# Minibinder design against the transcriptional regulator BlaI

Target, BlaI from Planctomycetales: MARPSSSQPTEVELQILNVLWEDGPLSVRDVHETLLEKRETGYSTTLKMMQVMLEKGLLVRDESVRPQLYQPAQAREETQLQMLDGFAQRVFQGSAMRLVMRMVSSGRLSVEELEEIQRLSQDSEGGQK

Starting binder: SEEEFVRKRADKIIAQYAGPGRKGAKKFLRKLLKEVLSEEELEAILNFGSDEFLERIIEILREAVIEVLREQLKELKKKLQ

Structure prediction before any mutation:
Amino acid sequence: MARPSSSQPTEVELQILNVLWEDGPLSVRDVHETLLEKRETGYSTTLKMMQVMLEKGLLVRDESVRPQLYQPAQAREETQLQMLDGFAQRVFQGSAMRLVMRMVSSGRLSVEELEEIQRLSQDSEGGQK
Amino acid sequence: SEEEFVRKRADKIIAQYAGPGRKGAKKFLRKLLKEVLSEEELEAILNFGSDEFLERIIEILREAVIEVLREQLKELKKKLQ
């Protein structure tokens, strides 16, 4: 089946964007060499991915120089905000809540602790019942 | 107060999971998020990452932990009545 809809850059696209946000503008060769420090990939794979990213509007290319140099089309901060919004929606609209429950189960309140809190509390939750 | 207790407990839970340093935080988030996110989405989030970005992800999780603890407290209070 087709991939779930996602308007976010893929993991590999973000790796390329990170290289370009840190060190750009860069050629495909320079991006490829930087990626090899972190993962195994082929030059032709990097080239194809950057061509796709250019077509998708994630990158822009300066054709006035040789080799051609690439930069992100969008600032890191804009991309970051889009990803945080998507993540917050998943957590608070329920799709990631099982994750949260797993975190809590490692440090959940014991009955003893809650009974002690009740004994010491004067007005515990402003009347919430 | 109960609210202070819940917040302090959430901080302890988060501290267990978002261990010191960026590498510890990434390993923690990878372990917990893999059931919710595709592998591609998970790697995108974890590798995007400035320290500020990862801190904001962890704060979102902290807020969610607080909500779950509040619900646990409500349920236990009903049972003890």

Every structure and binding outcome here is a computed prediction, with no affinity measurement behind it.

## Round 1: alanine 44 to arginine

Alanine 44 to arginine, in the binder's third helix, drew a predicted call of no difference. The starting design had no reliable pose to compare against. Arg44 hydrogen-bonded to the backbone of target Pro9 and lay against Thr10, Glu11 and Leu14, yet these contacts brought no evident advantage. The starting design remained the parent sequence.

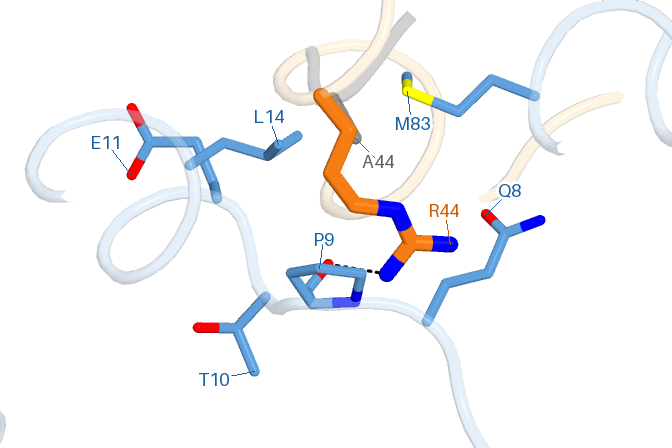
Alanine 44 to arginine near target Pro9, Thr10, Glu11 and Leu14, with the old side chain gray, the new one orange and target residues blue. Only one of the repeated predictions is pictured each time, with dashes for its possible hydrogen bonds; the text goes by what most predictions agree on, which may be fewer bonds.

## Round 2: phenylalanine 48 to tyrosine, leucine 61 to phenylalanine

With both swaps in the binder, its affinity was predicted to rise. A credible pose emerged, in which Tyr48 on helix 3 rested against target Glu11, Leu14 and Gln15 and hydrogen-bonded to Gln15. Phe61 on helix 4 sat among target Phe87, Val91, Leu99 and Val100.

Tyrosine's hydroxyl plausibly suited the partly polar site, and phenylalanine's ring the hydrophobic one, though neither swap was tested alone. Both were carried forward.

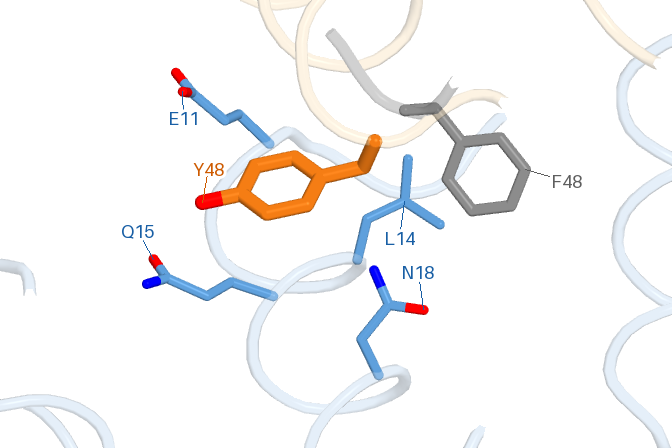
Phenylalanine 48 to tyrosine beside target Glu11, Leu14, Gln15 and Asn18, with the old binder laid onto the new pose.

## Round 3: arginine 56 to glutamine

The prediction was that arginine 56 to glutamine left binding essentially unchanged. Both residues leaned on target Leu84 from helix 4, suggesting that this contact needed no positive charge. Target Phe87 traded binder Leu33, Ile60 and Phe61 for Ile45. The swap was not kept.

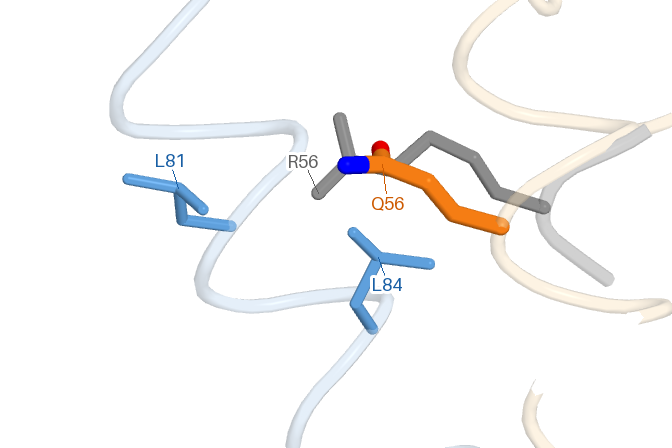
Arginine 56 to glutamine next to target Leu81 and Leu84.

## Round 4: leucine 33 to asparagine, arginine 56 to lysine

After these swaps, the modelled binder held the target far more loosely than the parent sequence did, and both were dropped. Leu33 on helix 2 had touched target Phe87 and Arg56 had touched Leu84, but the variant had no dependable pose. Since position 56 had tolerated glutamine, the polar asparagine in a hydrophobic spot was the likelier cause, though it was not isolated.

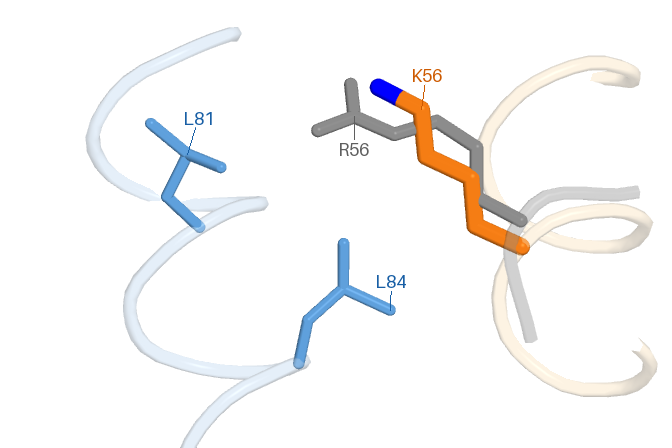
Arginine 56 to lysine near target Leu81 and Leu84.

## Round 5: arginine 9 to tryptophan, isoleucine 60 to phenylalanine

For this pair, the predicted call was far worse. Arg9 on helix 1 had formed a salt bridge with target Glu113, hydrogen-bonded to the Gly107 backbone and lain along Leu109. Ile60 on helix 4 had nestled among target Phe87, Ala88, Val91 and Phe92.

The variant could not be placed with confidence and was discarded. Tryptophan could not supply the charge, and phenylalanine may have crowded its site; either could have been responsible.

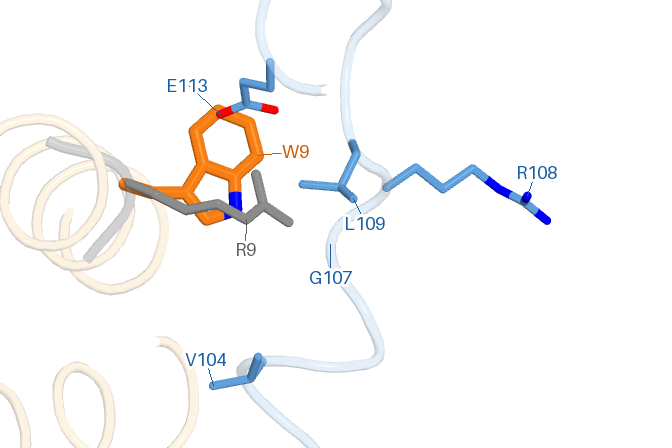
Arginine 9 to tryptophan near target Gly107, Leu109 and Glu113, with the variant laid onto the earlier design's pose.

## Round 6: phenylalanine 53 to tryptophan, isoleucine 60 to tyrosine

When the binder carried these helix 4 swaps, its computed affinity fell steeply. Phe53 had covered target Gln80, Met83 and Leu84, with Ile60 in the hydrophobic patch around Val91. Both replacements were bulkier, and no trustworthy pose remained. A second setback involving a ring at position 60 suggested limited room there, although a companion swap again clouded the cause. Neither was kept.

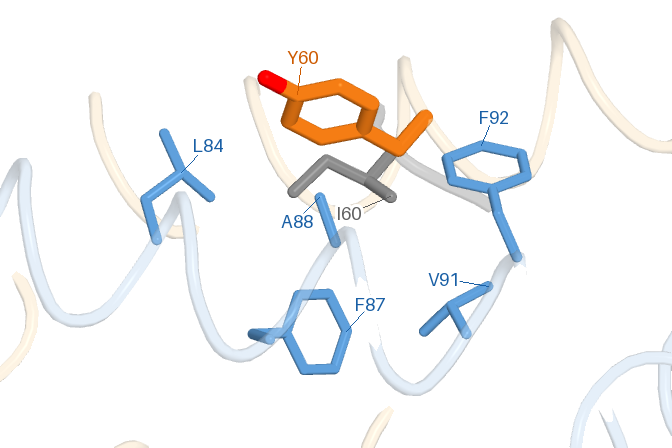
Isoleucine 60 to tyrosine among target Leu84, Phe87, Ala88, Val91 and Phe92.

## Round 7: leucine 76 to alanine

Leucine 76 to alanine was expected to weaken binding. Leu76, near the end of helix 4, had met target Ile117, whereas the alanine variant had no convincing pose. A methyl group was probably too short to maintain that hydrophobic contact, and leucine stayed.

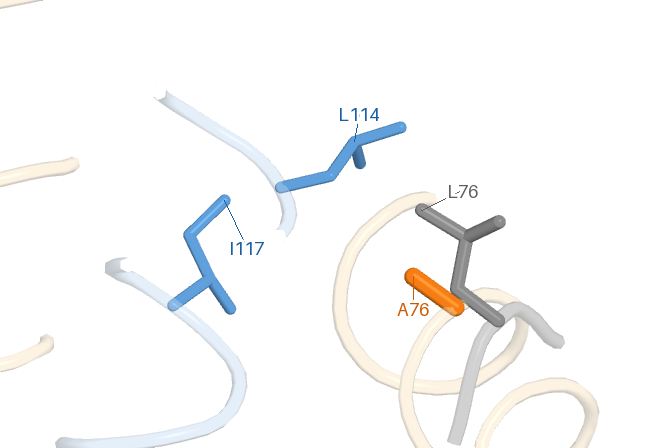
Leucine 76 to alanine opposite target Leu114 and Ile117.

## Round 8: valine 36 to isoleucine, glutamate 40 to aspartate, alanine 44 to glycine

After these swaps, the binder was predicted to grip more tightly than the parent sequence. Ile36 on helix 2 kept valine's contact with target Ala96. On helix 3, Asp40 stayed against target Thr10 and added hydrogen bonding to the Glu11 backbone, despite bringing like charges close. Gly44 only grazed target Glu11, which alanine had pressed against, and Leu14.

Binder Glu41 gained a hydrogen bond to the target's Gln8 backbone and Ile45 reached Met83, while helix 1 lost some packing around target Glu113 and Glu116. Smaller residues may have let helix 3 settle against the target's backbone. All three swaps were carried forward, with no way to divide the credit.

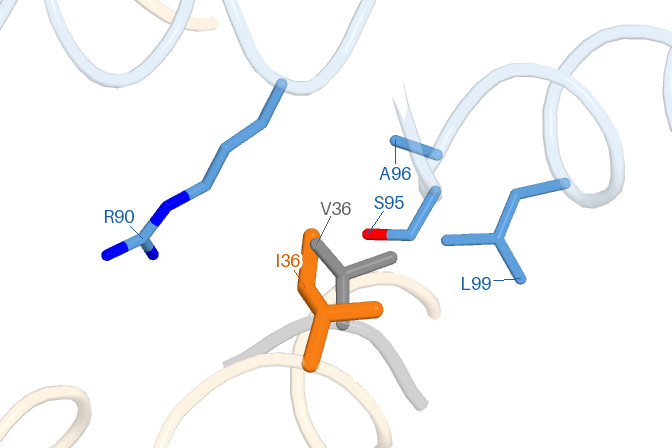
Valine 36 to isoleucine near target Arg90, Ser95, Ala96 and Leu99.

## Round 9: leucine 37 to valine, serine 50 to valine, leucine 76 to phenylalanine

The predicted call on this trio was worse. In a binder loop, the shorter Val37 kept target Phe87 but lost Gln8. Loop position 50 hardly reached target Gln80 with either residue, and Phe76 touched Ile117 where leucine had now been touching Leu114. Helix 1 gained packing on target Glu113, Glu116 and Leu120, so the contacts did not clearly explain the decline. None of the swaps was kept.

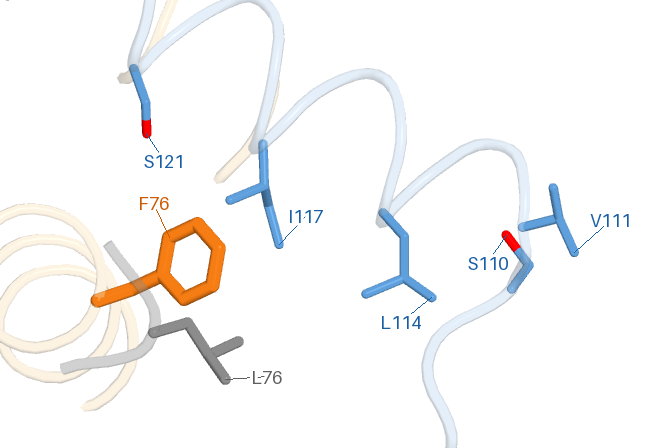
Leucine 76 to phenylalanine near target Leu114, Ile117 and Ser121.

## Round 10: leucine 32 to methionine

With methionine in place of leucine 32, the binder's predicted affinity rose. Both residues reached from helix 2 to target Leu99 and Met103, so no new partner accounted for the gain. The flexible, unbranched methionine may simply have fitted that hydrophobic surface better. It joined the parent sequence.

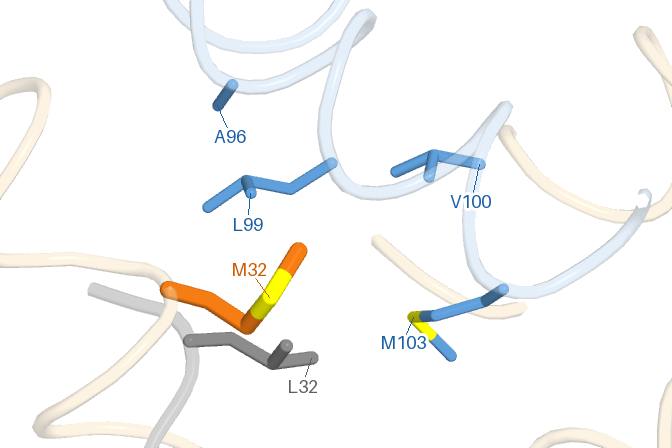
Leucine 32 to methionine facing target Leu99 and Met103.

## Round 11: phenylalanine 53 to histidine

The modelling suggested that phenylalanine 53 to histidine weakened binding. His53 retained target Gln80 and Leu84 but lost Met83. Elsewhere, binder Phe5 shifted from target Leu109 to Glu116 and Leu120, Lys12 gained a salt bridge to target Glu113, and Leu37 left target Gln8. The smaller, more polar ring probably covered the Met83 and Leu84 patch less well, and phenylalanine stayed.

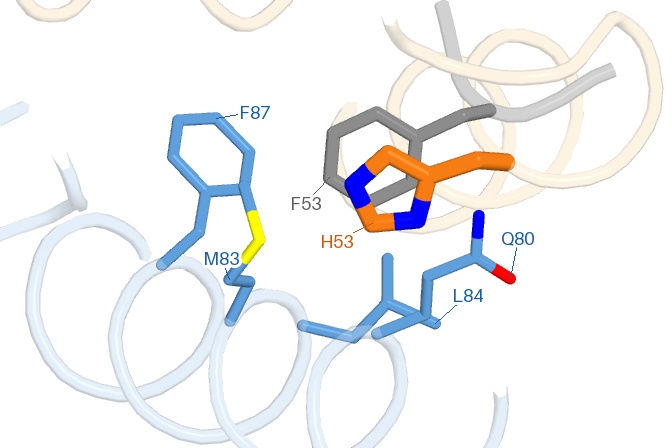
Phenylalanine 53 to histidine beside target Gln80, Met83, Leu84 and Phe87.

## Round 12: lysine 31 to leucine, glutamate 43 to lysine, isoleucine 45 to valine

After these swaps, the modelled binder held on more tightly than the parent sequence did. Position 31 on helix 2 only brushed target Leu99, before and after. On helix 3, Lys43 lay against target Glu11, which glutamate had scarcely reached, while Val45 loosened isoleucine's contacts with Met83 and Phe87.

Binder Phe5 and Lys12 shifted as in round 11, so those shifts alone were an unlikely explanation, and contacts with target Phe92 and Leu114 lapsed. Replacing a negative charge with a positive one beside Glu11 was a plausible benefit, but it was not isolated. All three swaps were carried forward.

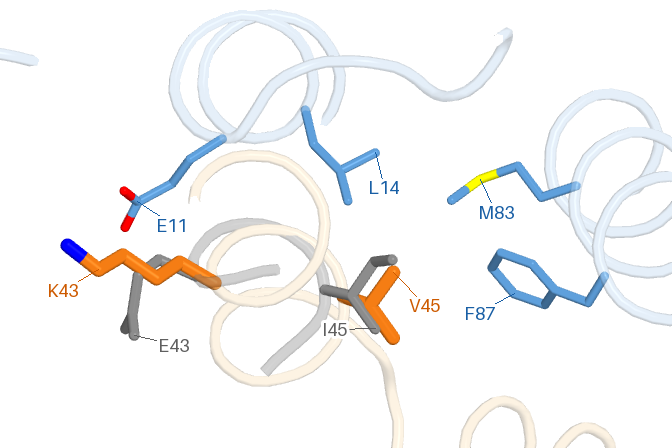
Isoleucine 45 to valine and glutamate 43 to lysine near target Glu11, Leu14, Met83 and Phe87.

## Round 13: phenylalanine 61 to lysine

Phenylalanine 61 to lysine received a predicted call of far worse. Phe61 had rested on target Val91, and with lysine the pose became uncertain. Burying a charge against this hydrophobic surface was probably too costly, and the swap was dropped.

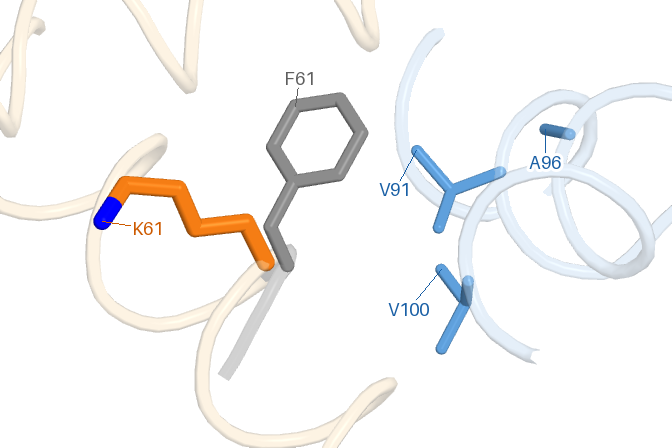
Phenylalanine 61 to lysine near target Val91, Ala96 and Val100.

## Round 14: valine 65 to phenylalanine

Once the binder carried valine 65 to phenylalanine, its expected affinity dropped sharply. Val65 on helix 4 had fitted against target Val100 and Val104, but the variant lacked a reliable pose. The larger ring may have been hard to accommodate with the rest of this sequence unchanged. Valine was retained.

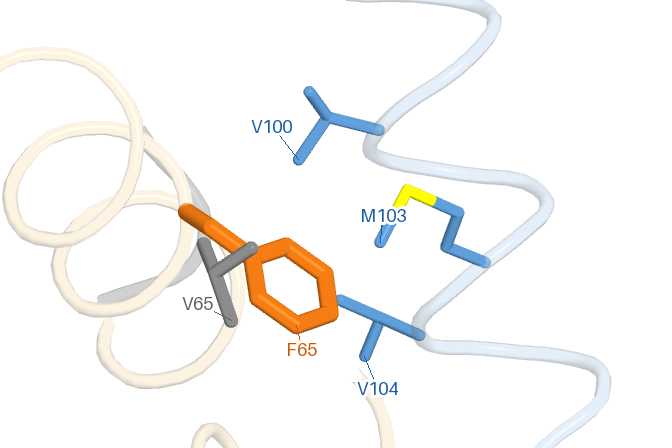
Valine 65 to phenylalanine by target Val100, Met103 and Val104, with the variant laid onto the earlier design's pose.

## Round 15: glutamate 2 to leucine, lysine 43 to glutamate

The forecast was that these swaps weakened binding. Leu2 on helix 1 made fuller contact with target Leu120 than glutamate had, and Glu43 remained against target Glu11. Binder Arg9 lost its hydrogen bond to the target's Arg108 backbone, and Gln72 lost its bond to Ser105. Restoring an acid beside Glu11 was the likelier liability, in keeping with round 12. Neither swap was kept.

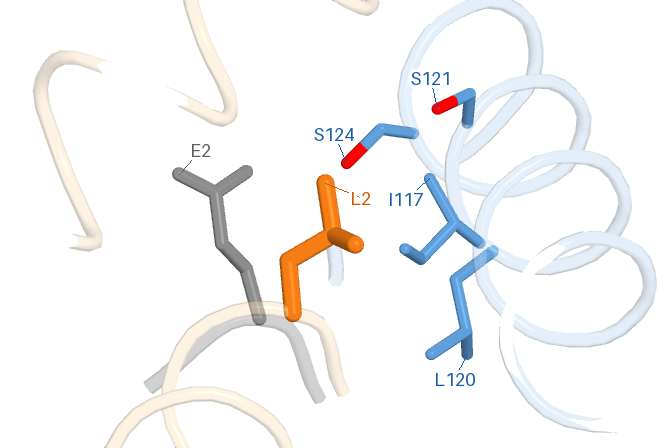
Glutamate 2 to leucine near target Ile117, Leu120 and Ser124.

## Round 16: arginine 9 to lysine, aspartate 40 to glutamate, tyrosine 48 to glutamate

After these swaps, the binder's predicted hold was looser than that of the parent sequence. Lys9 kept the salt bridge to target Glu113 and the hydrogen bond to Gly107, but not the one to Arg108. Glu40 reproduced aspartate's contacts. Glu48 hydrogen-bonded to target Gln15 and Asn18 and paired with Lys38, but replaced tyrosine's packing on Glu11 with a like charge.

Binder Lys12, Glu35 and Gln72 also lost contacts. Added repulsion and weaker backbone bonding may both have contributed, and the set was discarded.

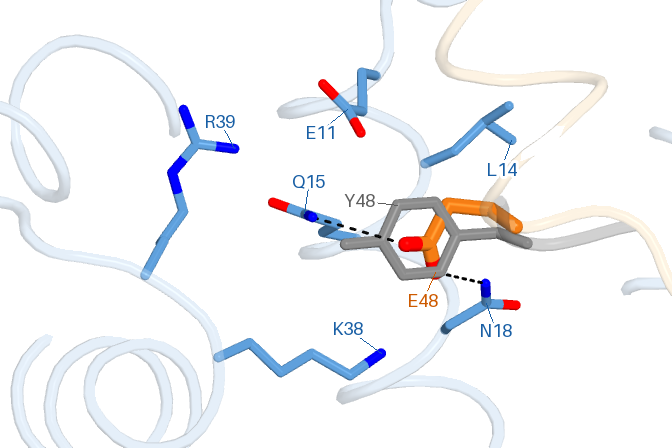
Tyrosine 48 to glutamate among target Glu11, Leu14, Gln15, Asn18 and Lys38.

## Round 17: glutamate 2 to leucine, valine 65 to phenylalanine, leucine 73 to valine

Here the predicted call was no difference. Leu2 reached target Ile117 and Leu120, Phe65 added Met103 to Val100 and Val104, and Val73 on helix 4 kept leucine's contact with Ile117. Binder Ile36 gained target Val91, but Ile13 and Phe28 lost Met103, and Phe5 lost Leu120.

The new side chains seemed largely to take over their neighbours' contacts. Phe65 was tolerated here, unlike in round 14, perhaps because the smaller Val73 let the helix adjust. The parent sequence stood.

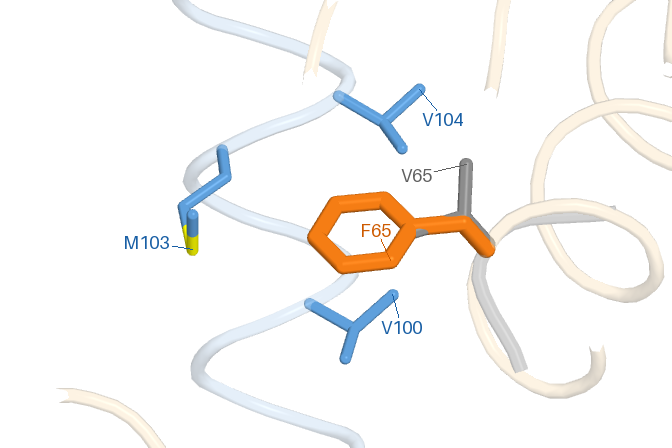
Valine 65 to phenylalanine against target Val100, Met103 and Val104.

## Round 18: glutamate 2 to leucine, leucine 76 to isoleucine

With this pair in the binder, computed affinity held steady. Leu2 settled on target Leu120, and Ile76 firmed up what had become a marginal contact with Ile117. Binder Phe5 gave up Leu120, and Gln72 lost its hydrogen bond to target Ser105. The gains and losses may have cancelled, and the swaps were not adopted.

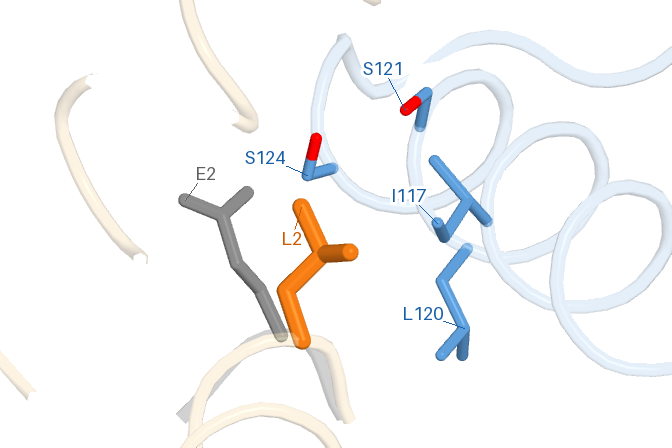
Glutamate 2 to leucine beside target Ile117 and Leu120.

## Round 19: arginine 9 to lysine, arginine 56 to threonine

These swaps were predicted to weaken binding. Lys9 still paired with target Glu113 and bonded to Gly107, but lost the Arg108 hydrogen bond and the packing on Leu109. Thr56 kept target Leu84 but gave up a salt bridge to Glu77 that Arg56 made in this parent sequence. Binder Lys12 lost its salt bridge too, amid other rearrangements.

Lysine probably could not match arginine's spread of hydrogen-bond donors, though it was never tested alone. Both arginines stayed.

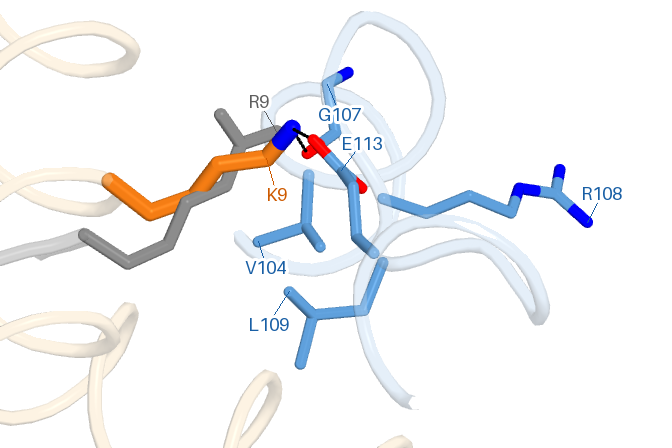
Arginine 9 to lysine near target Gly107, Arg108, Leu109 and Glu113.

## The best design

The best design came from round 12 and combined the swaps of rounds 2, 8, 10 and 12. It was predicted to bind far better than the starting design, with a confidently modelled interface.

Its sequence: SEEEFVRKRADKIIAQYAGPGRKGAKKFLRLMLKEILSEDELKGVLNYGSDEFLERIIEIFREAVIEVLREQLKELKKKLQ

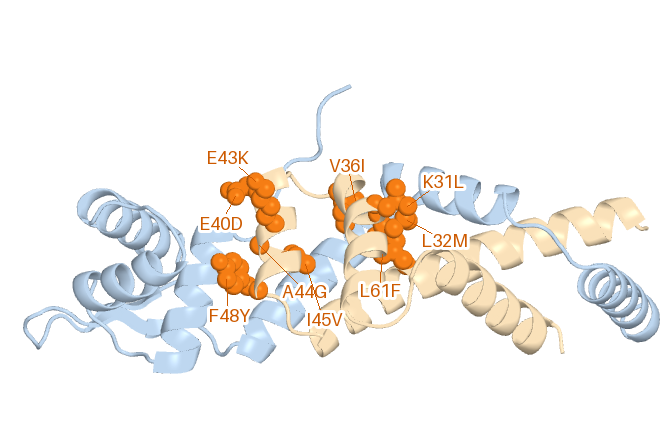
The final complex, with the target pale blue, the binder pale orange and side chains that differ from the start as orange spheres.

## What BlaI wants from a binder

The predictions favored a hydrophobic face on binder helix 4, running along the target from Met83 to Val104. It comprised Phe53 and Phe61, aliphatic residues at 57 and 60, and compact Ala64, Val65 and Val68. Helix 2 added Met32 against target Leu99 and Met103, the only swap that improved predicted binding on its own. Position 76 did best with leucine or isoleucine near target Ile117.

At the polar edges, the models favored binder Arg9, which engaged both target Glu113 and the Gly107 and Arg108 backbone. Around target Glu11, they favored Tyr48, Lys43 and small residues at 40 and 44, although all of these arrived with other swaps.

The clearest things to avoid were a charge at binder position 61, a more polar ring at 53, alanine at 76 and phenylalanine at 65 without other changes. Combined swaps also argued, less directly, against aromatics at 60, asparagine at 33, replacing Arg9, and acids at 43 or 48. Extra hydrophobic contact from position 2 never came with a predicted gain.